# Editing an antibody Fv against RsfS

The target was the ribosomal silencing factor RsfS from Pseudomonadota.

Target sequence (residues cited without a prefix): MSENQPVSREELTRIVIDALEDVKARDIRVLDVQDKSTITDLLIIASGTSTRHVGALAENVIFKAKHEAGIQPFSTEGELSNDWVVVDLLDVVVHIFTPETRDFYNLEKLWDTPPADAGQAE

Starting Fv (residues marked HC for heavy chain or LC for light, each numbered sequentially): VH: EVQLVESGGGLVQPDGSLRLSCAVSGYTINDEYIWNWIRQTPGKGLEWVASVGKGDFAVYNPSVKGRITISRDGSKNTFYLQMNSLRAEDTAVYYCAKIDNDRGLLAFDVWGQGTLVTVSS VL: DIQLTQSPSSLSASVGDRVTITCRASKSSISSILNLPNWYQQKPGRAPKLLIYATSNLQSGVPSRFSGSGSGTDFTLTISSLQPEDFATYYCQQHYLPTVTFGQGTKVEIK

A model of the two together, with the target as the first chain:
């Protein structure tokens, strides 16, 4: 498959979120991580209800990225156990967990910005 | 401040069992931190053994799978390492340690002083 | 699995010297972005002590002469001006789904 990426980061994000929603992912979050890495801009985090569901979510993300965005993952990790699967699409990295694994590692806390947006006086 | 104190080490025969305890003070064990056992040998250095956190969810080093169980007891403010079918390679100093997951960081920020487990030949 | 290799395995230095220790991961993986390496100091007969977390963040109470840097597979711990209390063994550590790995250690000895 081509390494050329014809879609924008915004369109890739939409494709990923749609793929997760199509397979009924829970608690989808998008985190901006530019201050932590020059390699990727966004994390998308979601839960599946079981290891089988996590696997199905990951498969659909990979499928839709390939067929709608023309992108093969740079890497995937965790597919054998499916407690935590990572799909690296370069500009966007997708983390899919069972709920227990998501709560255990609490990785969102590292990037979870407190209500700094409380000053939105528009 | 959080302090951790290991106990329960000692001499044990091969294929025997031993339970290590880590008493926690200065903090009540709850669902906010990850509680860990790490062991150290002169030949192999530091080796992570097991972790337990929210909902008693536990993760194990594959090298100890099936022989070792980590658990916690909030009513005693203590967490444990149950070791079964002990082998010579399990001889080590065992440390308990805390991960400061409250700041989203996966680092062992507080350690106990260690307890020696010797599996006799 | 991931292997962490530290260099050098040991070194001799004098008080006031600048000391640099490296830690190299055997794989570059996306998990290393999320599980940035930590650094620990250990003196004989004592437990390890956290110095640096997530590559470059100084743990509370650790002197500012300690610093960390690096990216990808290559990370460093630097002591800008070695003090008598800094003679110890130093370890790097990293998470890699779902395991935890330590480097083999670097012993810093008095010259």
């Amino acid at each position: 498959m081509s390494e050329n990426q014809p879609v924008s980061r915004e369109e890739l994000t939409r494709i990923v979120i749609d793929a997760l929603e199509d397979v009924k992912a829970r608690d989808i979050r998008v985190l901006d991580v530019q201050d932590k890495s020059t390699i990727t801009d966004l994390l998308i985090i979601a839960s599946g209800t079981s290891t089988r569901h996590v696997g199905a979510l990951a498969e659909n993300v990979i499928f839709k990225a390939k067929h709608e965005a023309g992108i093969q993952p740079f890497s995937t990790e965790g597919e054998l156990s499916n407690d935590w699967v990572v799909v690296d699409l370069l500009d966007v990295v997708v983390h899919i967990f069972t709920p227990e694994t998501r709560d255990f590692y609490n990785l969102e806390k590292l990037w979870d910005t407190p209500p700094a947006d409380a000053g939105q006086a528009e | 401040e959080v302090q951790l104190v290991e106990s329960g080490g000692g001499l044990v025969q091969p294929d025997g069992s031993l339970r290590l305890s880590c008493a926690v003070s200065g903090y009540t064990i709850n669902d906010e931190y990850i509680w860990n056992w790490i062991r150290q040998t002169p030949g192999k250095g530091l080796e992570w053994v097991a972790s337990v956190g929210k909902g008693d969810f536990a993760v194990y080093n594959p090298s100890v799978k099936g022989r070792i169980t980590i658990s916690r007891d909030g009513s005693k403010n203590t967490f444990y390492l149950q070791m079964n079918s002990l082998r010579a390679e399990d001889t080590a100093v065992y440390y308990c340690a805390k991960i400061d997951n409250d700041r989203g960081l996966l680092a062992f920020d507080v350690w106990g002083q260690g307890t020696l487990v010797t599996v006799s030949s | 699995d991931i292997q962490l290799t530290q260099s050098p395995s040991s070194l001799s230095a004098s008080v006031g010297d600048r000391v640099t220790i490296t830690c190299r991961a055997s794989k570059s993986s996306i998990s290393s972005i999320l599980n940035l390496p930590n650094w620990y100091q250990q003196k004989p007969g004592r437990a390890p002590k956290l110095l640096i977390y997530a590559t470059s963040n100084l743990q509370s109470g650790v002197p500012s002469r300690f610093s960390g840097s690096g990216s990808g597979t290559d990370f460093t711990l630097t002591i800008s001006s070695l003090q008598p209390e800094d003679f110890a063994t130093y370890y790097c550590q990293q998470h890699y789904l779902p395991t935890v790995t330590f480097g083999q250690g670097t012993k810093v000895e008095i010259k």

All structures and changes in binding described here were predicted by computation, not measured.

## HC N101S, LC I33L and LC P98S

Together, these edits were predicted to improve binding. LC L33, in CDR-L1, packed against W111, whereas the isoleucine had met I39. HC S101, in CDR-H3, traded a hydrogen bond to the F104 backbone for a backbone bond to N106. LC S98, in CDR-L3, lost proline's backbone bond to Y105, while neighbouring LC L97 gained contact with E77. No single edit could be credited, and all three were kept in the current lead.

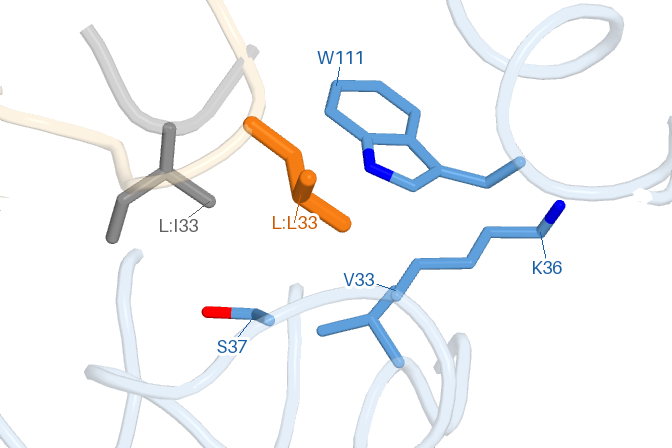
LC I33L near V33, S37 and W111, with the old binder overlaid on the new pose (old side chain gray, new orange, target blue). Here and below, any dashes link polar atoms that lie close in one sampled model; the discussion ignores those that don't recur across predictions.

## HC G53S, LC K27T and LC Y96F

Computed binding went down with this set, which was dropped. LC T27 lost lysine's salt bridge to E77, and LC F96, lacking tyrosine's hydroxyl, lost a hydrogen bond and most packing there. Depriving one carboxylate of two polar partners probably outweighed the new contact between HC S53 and F104.

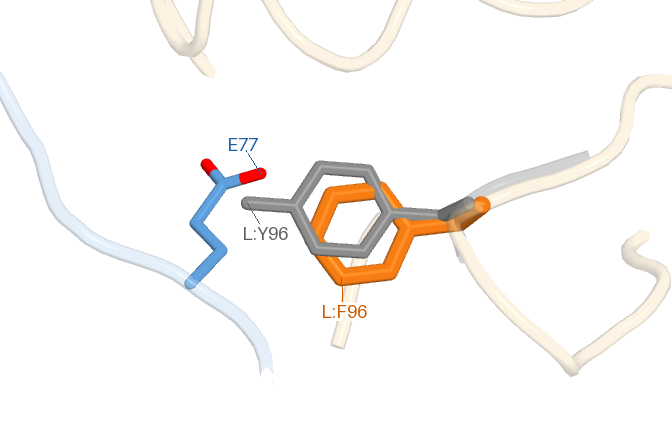
LC Y96F beside target E77.

## HC G104V, LC S28L and LC S98L

These three larger side chains were expected to reduce affinity, so the current lead stayed. HC V104 reached L107 and L110, and LC L98 engaged D83 and Y105, but LC L28 lost serine's contact with F74. The binder also shifted, breaking the HC S101 bond to N106 and the LC K27 salt bridge to E77. The added bulk may have fitted only at their expense.

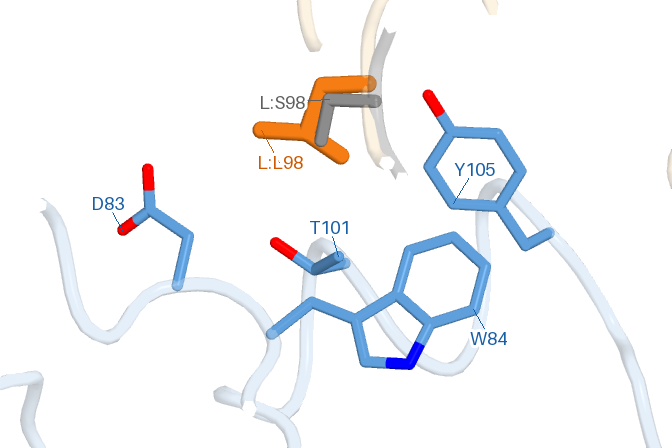
LC S98L among target D83, W84, T101 and Y105.

## HC F57N, LC I30Y and LC L97F

This design left predicted binding about the same and was not adopted. In CDR-H2, HC N57 kept F104 but lost the ring's contacts with E100 and T101. LC F97 added G78 and V86, while LC Y30 left E77 and V86 for F74, D88 and L90. The LC K27 salt bridge disappeared. Gains and losses plausibly cancelled.

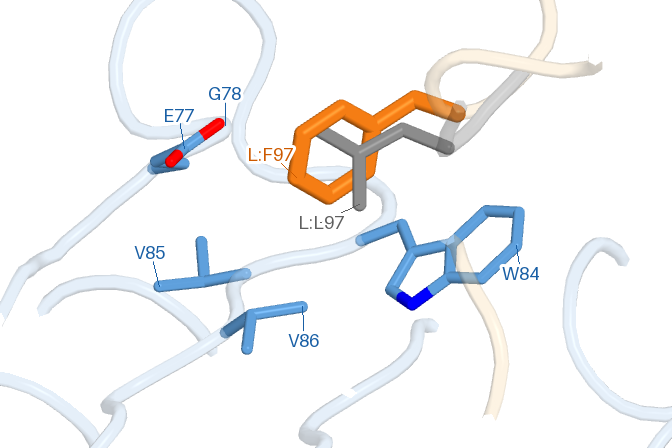
LC L97F with target E77, G78, W84 and V86.

## HC F57Q, HC L106E and LC S98V

The combination was predicted to impair binding severely and was discarded. In the current lead, HC F57 covered E100, T101 and F104, and HC L106 rested against L107. The edited Fv could not be placed reliably, so its contacts were unknown. Putting polar and charged groups at two hydrophobic contacts was a likely cause.

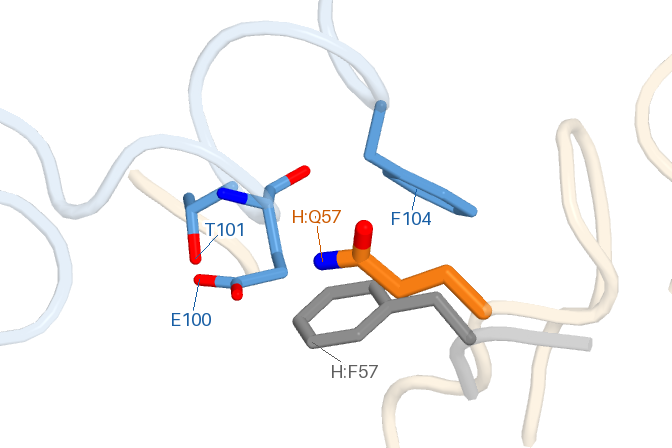
HC F57Q with target E100, T101 and F104.

## LC S28I, LC L33M and LC L97F

Expected affinity fell with these edits, and none was kept. LC M33 still met W111, and LC F97 again added G78 and V86. However, LC I28 lost serine's contact with F74, and the LC K27 salt bridge broke. Leucine at LC 28 had accompanied the same losses, suggesting that this position suited a small residue.

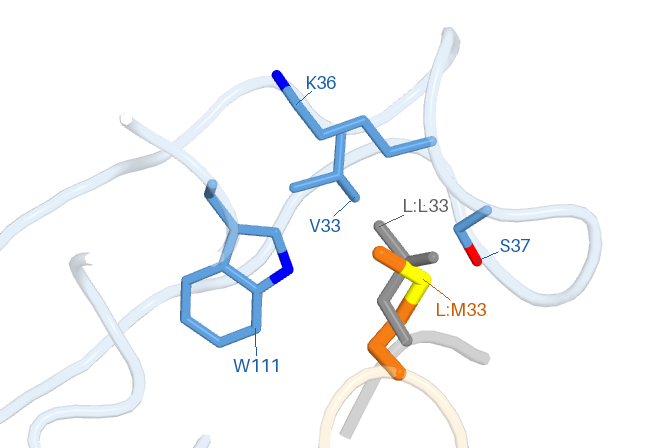
LC L33M near target V33, S37 and W111.

## HC K54V, HC G104N and LC L34F

Computed binding was essentially unchanged by this trio, and the current lead stood. LC F34 retained L107 but exchanged W84 and H95 for W111. HC V54 settled against D103, while HC N104 found no lasting partner. A new salt bridge from HC E32 to K109 may have offset the lost bond between HC S101 and N106.

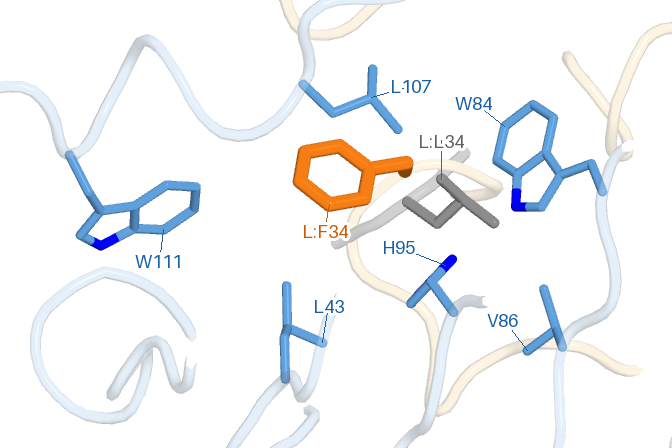
LC L34F among target W84, H95, L107 and W111.

## HC F57P, LC L33V and LC Y96Q

These substitutions were predicted to impair binding and were set aside. HC P57 reached only F104, giving up E100 and T101. LC Q96 preserved the hydrogen bond to E77 without tyrosine's packing, and LC V33 still touched W111. All three side chains were smaller, so reduced surface coverage was a reasonable explanation.

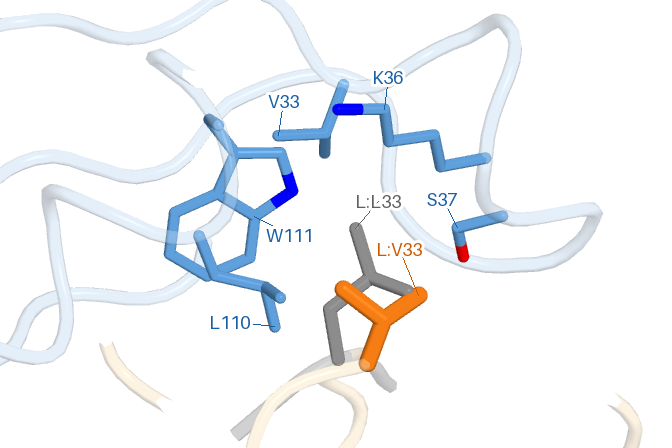
LC L33V near target V33, S37, L110 and W111.

## HC I99T and LC H95N

This pair was expected to enhance affinity and joined the current lead. Neither new residue contacted the target steadily; previously, HC I99 had not either, and LC H95 had only grazed Y105. The gain appeared at HC L105, which now packed against Y105 and L107 and formed a backbone-to-backbone hydrogen bond with Y105. One or both edits may have let CDR-H3 settle closer to the target.

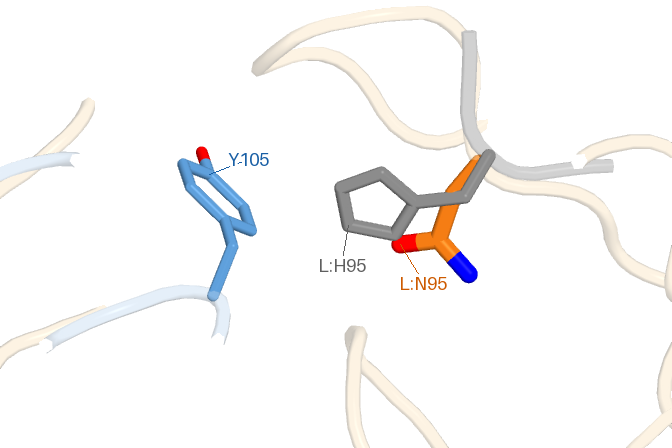
LC H95N with target Y105.

## HC V59I, HC R103Y and HC G104Y

With these edits computed binding went down, and they were dropped. HC I59 met F104 as valine had, HC Y103 made no stable contact, and HC Y104 leaned on L110. HC L105 lost its backbone bond to Y105 and its L107 contact, while HC S101 switched from N106 to K109. The two rings probably disturbed the fit of CDR-H3.

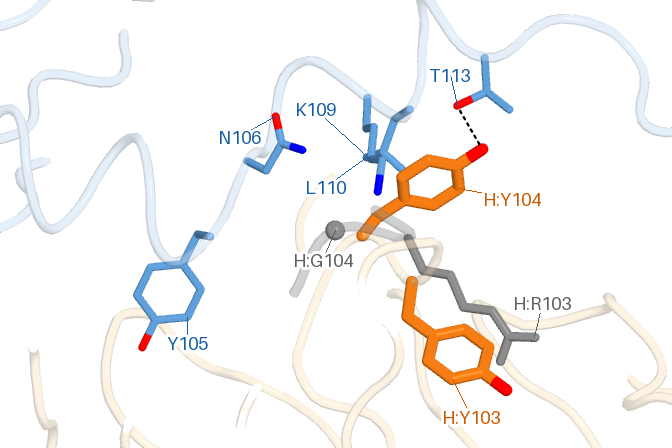
HC R103Y and HC G104Y with target Y105, N106, K109 and L110.

## LC K27G and LC L97S

Trimming these two side chains was predicted to impair binding, so neither edit was retained. LC K27 had only brushed E77 in the current lead, and glycine made no steady contact. LC S97 lost most of leucine's packing against E77 and W84, and the LC Y96 hydrogen bond to E77 vanished. The leucine may have helped position its neighbour.

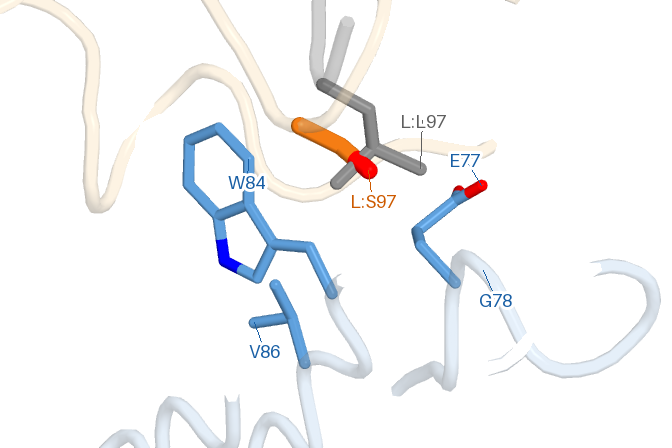
LC L97S beside target E77, G78, W84 and V86.

## HC V59Q, LC I30R and LC L34V

Expected affinity held roughly level for this design, leaving the current lead in place. LC R30 left E77 for a salt bridge with D88 and contacts with I39, F74 and L90. HC Q59 added Y105 to F104, and LC V34 swapped H95 for L107. LC L33 lost V33, but the contacts did not clearly explain the lack of gain.

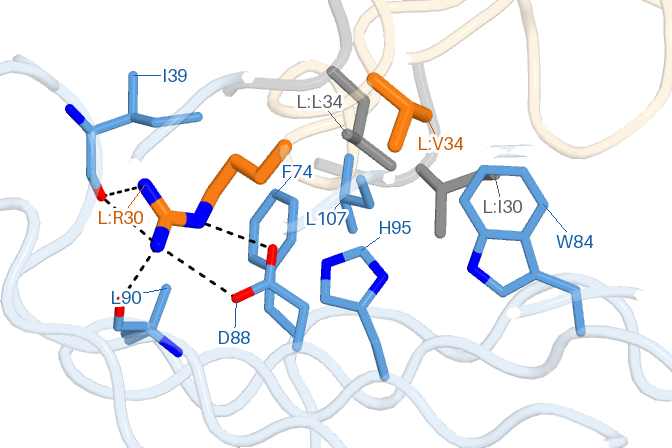
LC I30R and LC L34V with target I39, W84, D88 and L107, the old binder overlaid on the new pose.

## HC I34G and HC F57L

These two edits were expected to reduce affinity and were not kept. HC L57 preserved all of phenylalanine's partners, but HC G34, in CDR-H1, scarcely reached F104, and HC V59 lost it too. New contacts from HC S51 to F104 and HC K54 to D103, including a salt bridge, apparently could not replace that hydrophobic cover.

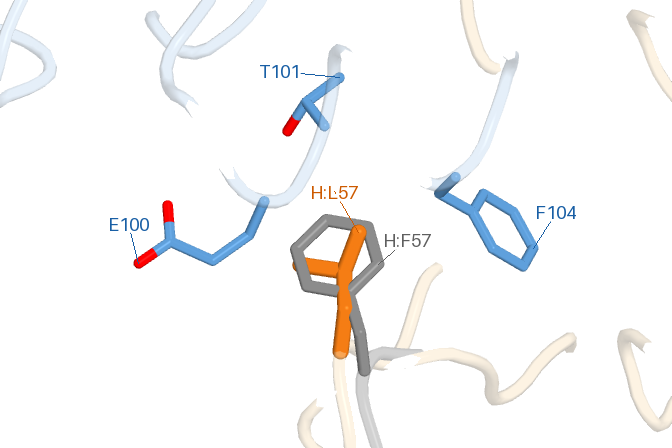
HC F57L against target E100, T101 and F104.

## HC S51R and LC I30Y

Computed binding declined with this pair, which was discarded. HC R51 pressed against F104, which serine had only skimmed, and LC Y30 moved from E77 to V86 and H95. The binder shifted, losing the CDR-H3 backbone bonds to Y105 and N106. Since LC I30Y had appeared in a neutral design, crowding by arginine was a plausible but unproven cause.

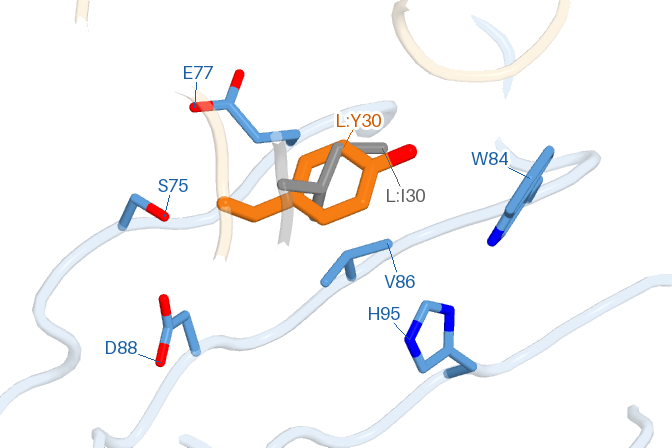
LC I30Y among target E77, V86, D88 and H95.

## HC S101N, LC L33I and LC S98P

Restoring these three starting residues was predicted to impair binding, so the current lead remained. HC N101 added hydrogen bonds to D103, F104 and N106. However, LC I33 lost leucine's contacts with S37 and T40, and LC P98 largely withdrew from Y105. Light-chain packing seemed to matter more than the extra polar bonds.

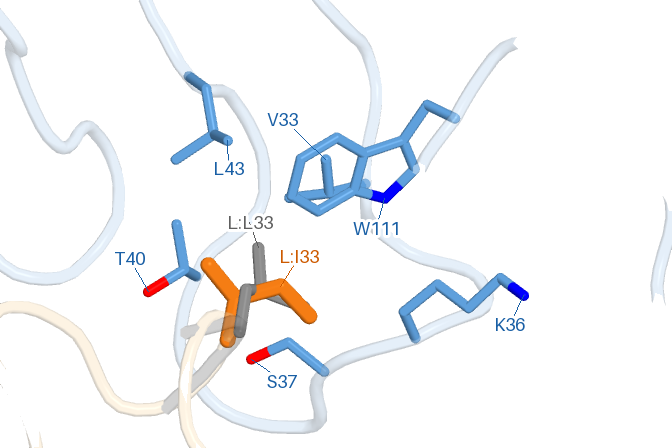
LC L33I near target V33, S37, T40, L43 and W111.

## The final design and what RsfS wanted

The best design carried HC I99T, HC N101S, LC I33L, LC H95N and LC P98S. It was predicted to bind far better than the starting Fv, with moderate confidence in the modelled interface.

Final sequence: VH: EVQLVESGGGLVQPDGSLRLSCAVSGYTINDEYIWNWIRQTPGKGLEWVASVGKGDFAVYNPSVKGRITISRDGSKNTFYLQMNSLRAEDTAVYYCAKTDSDRGLLAFDVWGQGTLVTVSS VL: DIQLTQSPSSLSASVGDRVTITCRASKSSISSLLNLPNWYQQKPGRAPKLLIYATSNLQSGVPSRFSGSGSGTDFTLTISSLQPEDFATYYCQQNYLSTVTFGQGTKVEIK

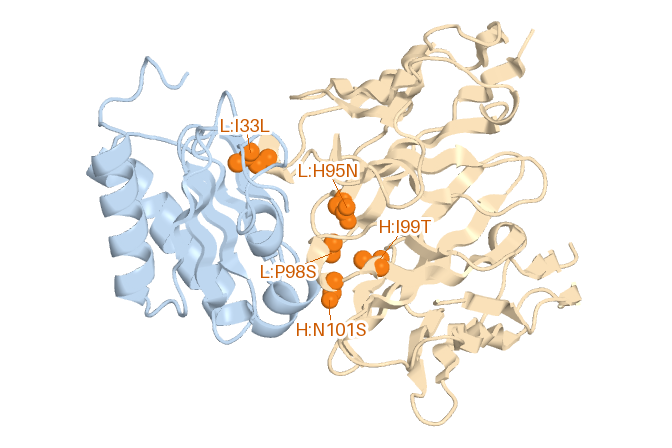
The final complex, with the target pale blue, the binder pale orange and side chains changed from the start as orange spheres.

The predictions favored hydrophobic cover for the target's helical F104, supplied by HC I34, HC F57, HC V59 and HC L106. Alongside it, they favored backbone hydrogen bonds from HC L105 to Y105 and HC S101 to N106, with small polar residues at HC 99 and LC 95 as likely indirect support.

On the light chain, leucines suited the nonpolar surfaces: LC L33 by V33, L43 and W111, and LC L34 and LC L97 by W84. LC Y96 gave E77 a hydrogen-bond donor, and the small LC S98 fitted against Y105.

Because edits came in groups, the cautions remained inferences. The predictions disfavored stripping side chains from HC 34 or LC 97, removing the LC Y96 hydroxyl, making HC 57 and HC 106 polar together, and adding bulk that disrupted the CDR-H3 backbone bonds.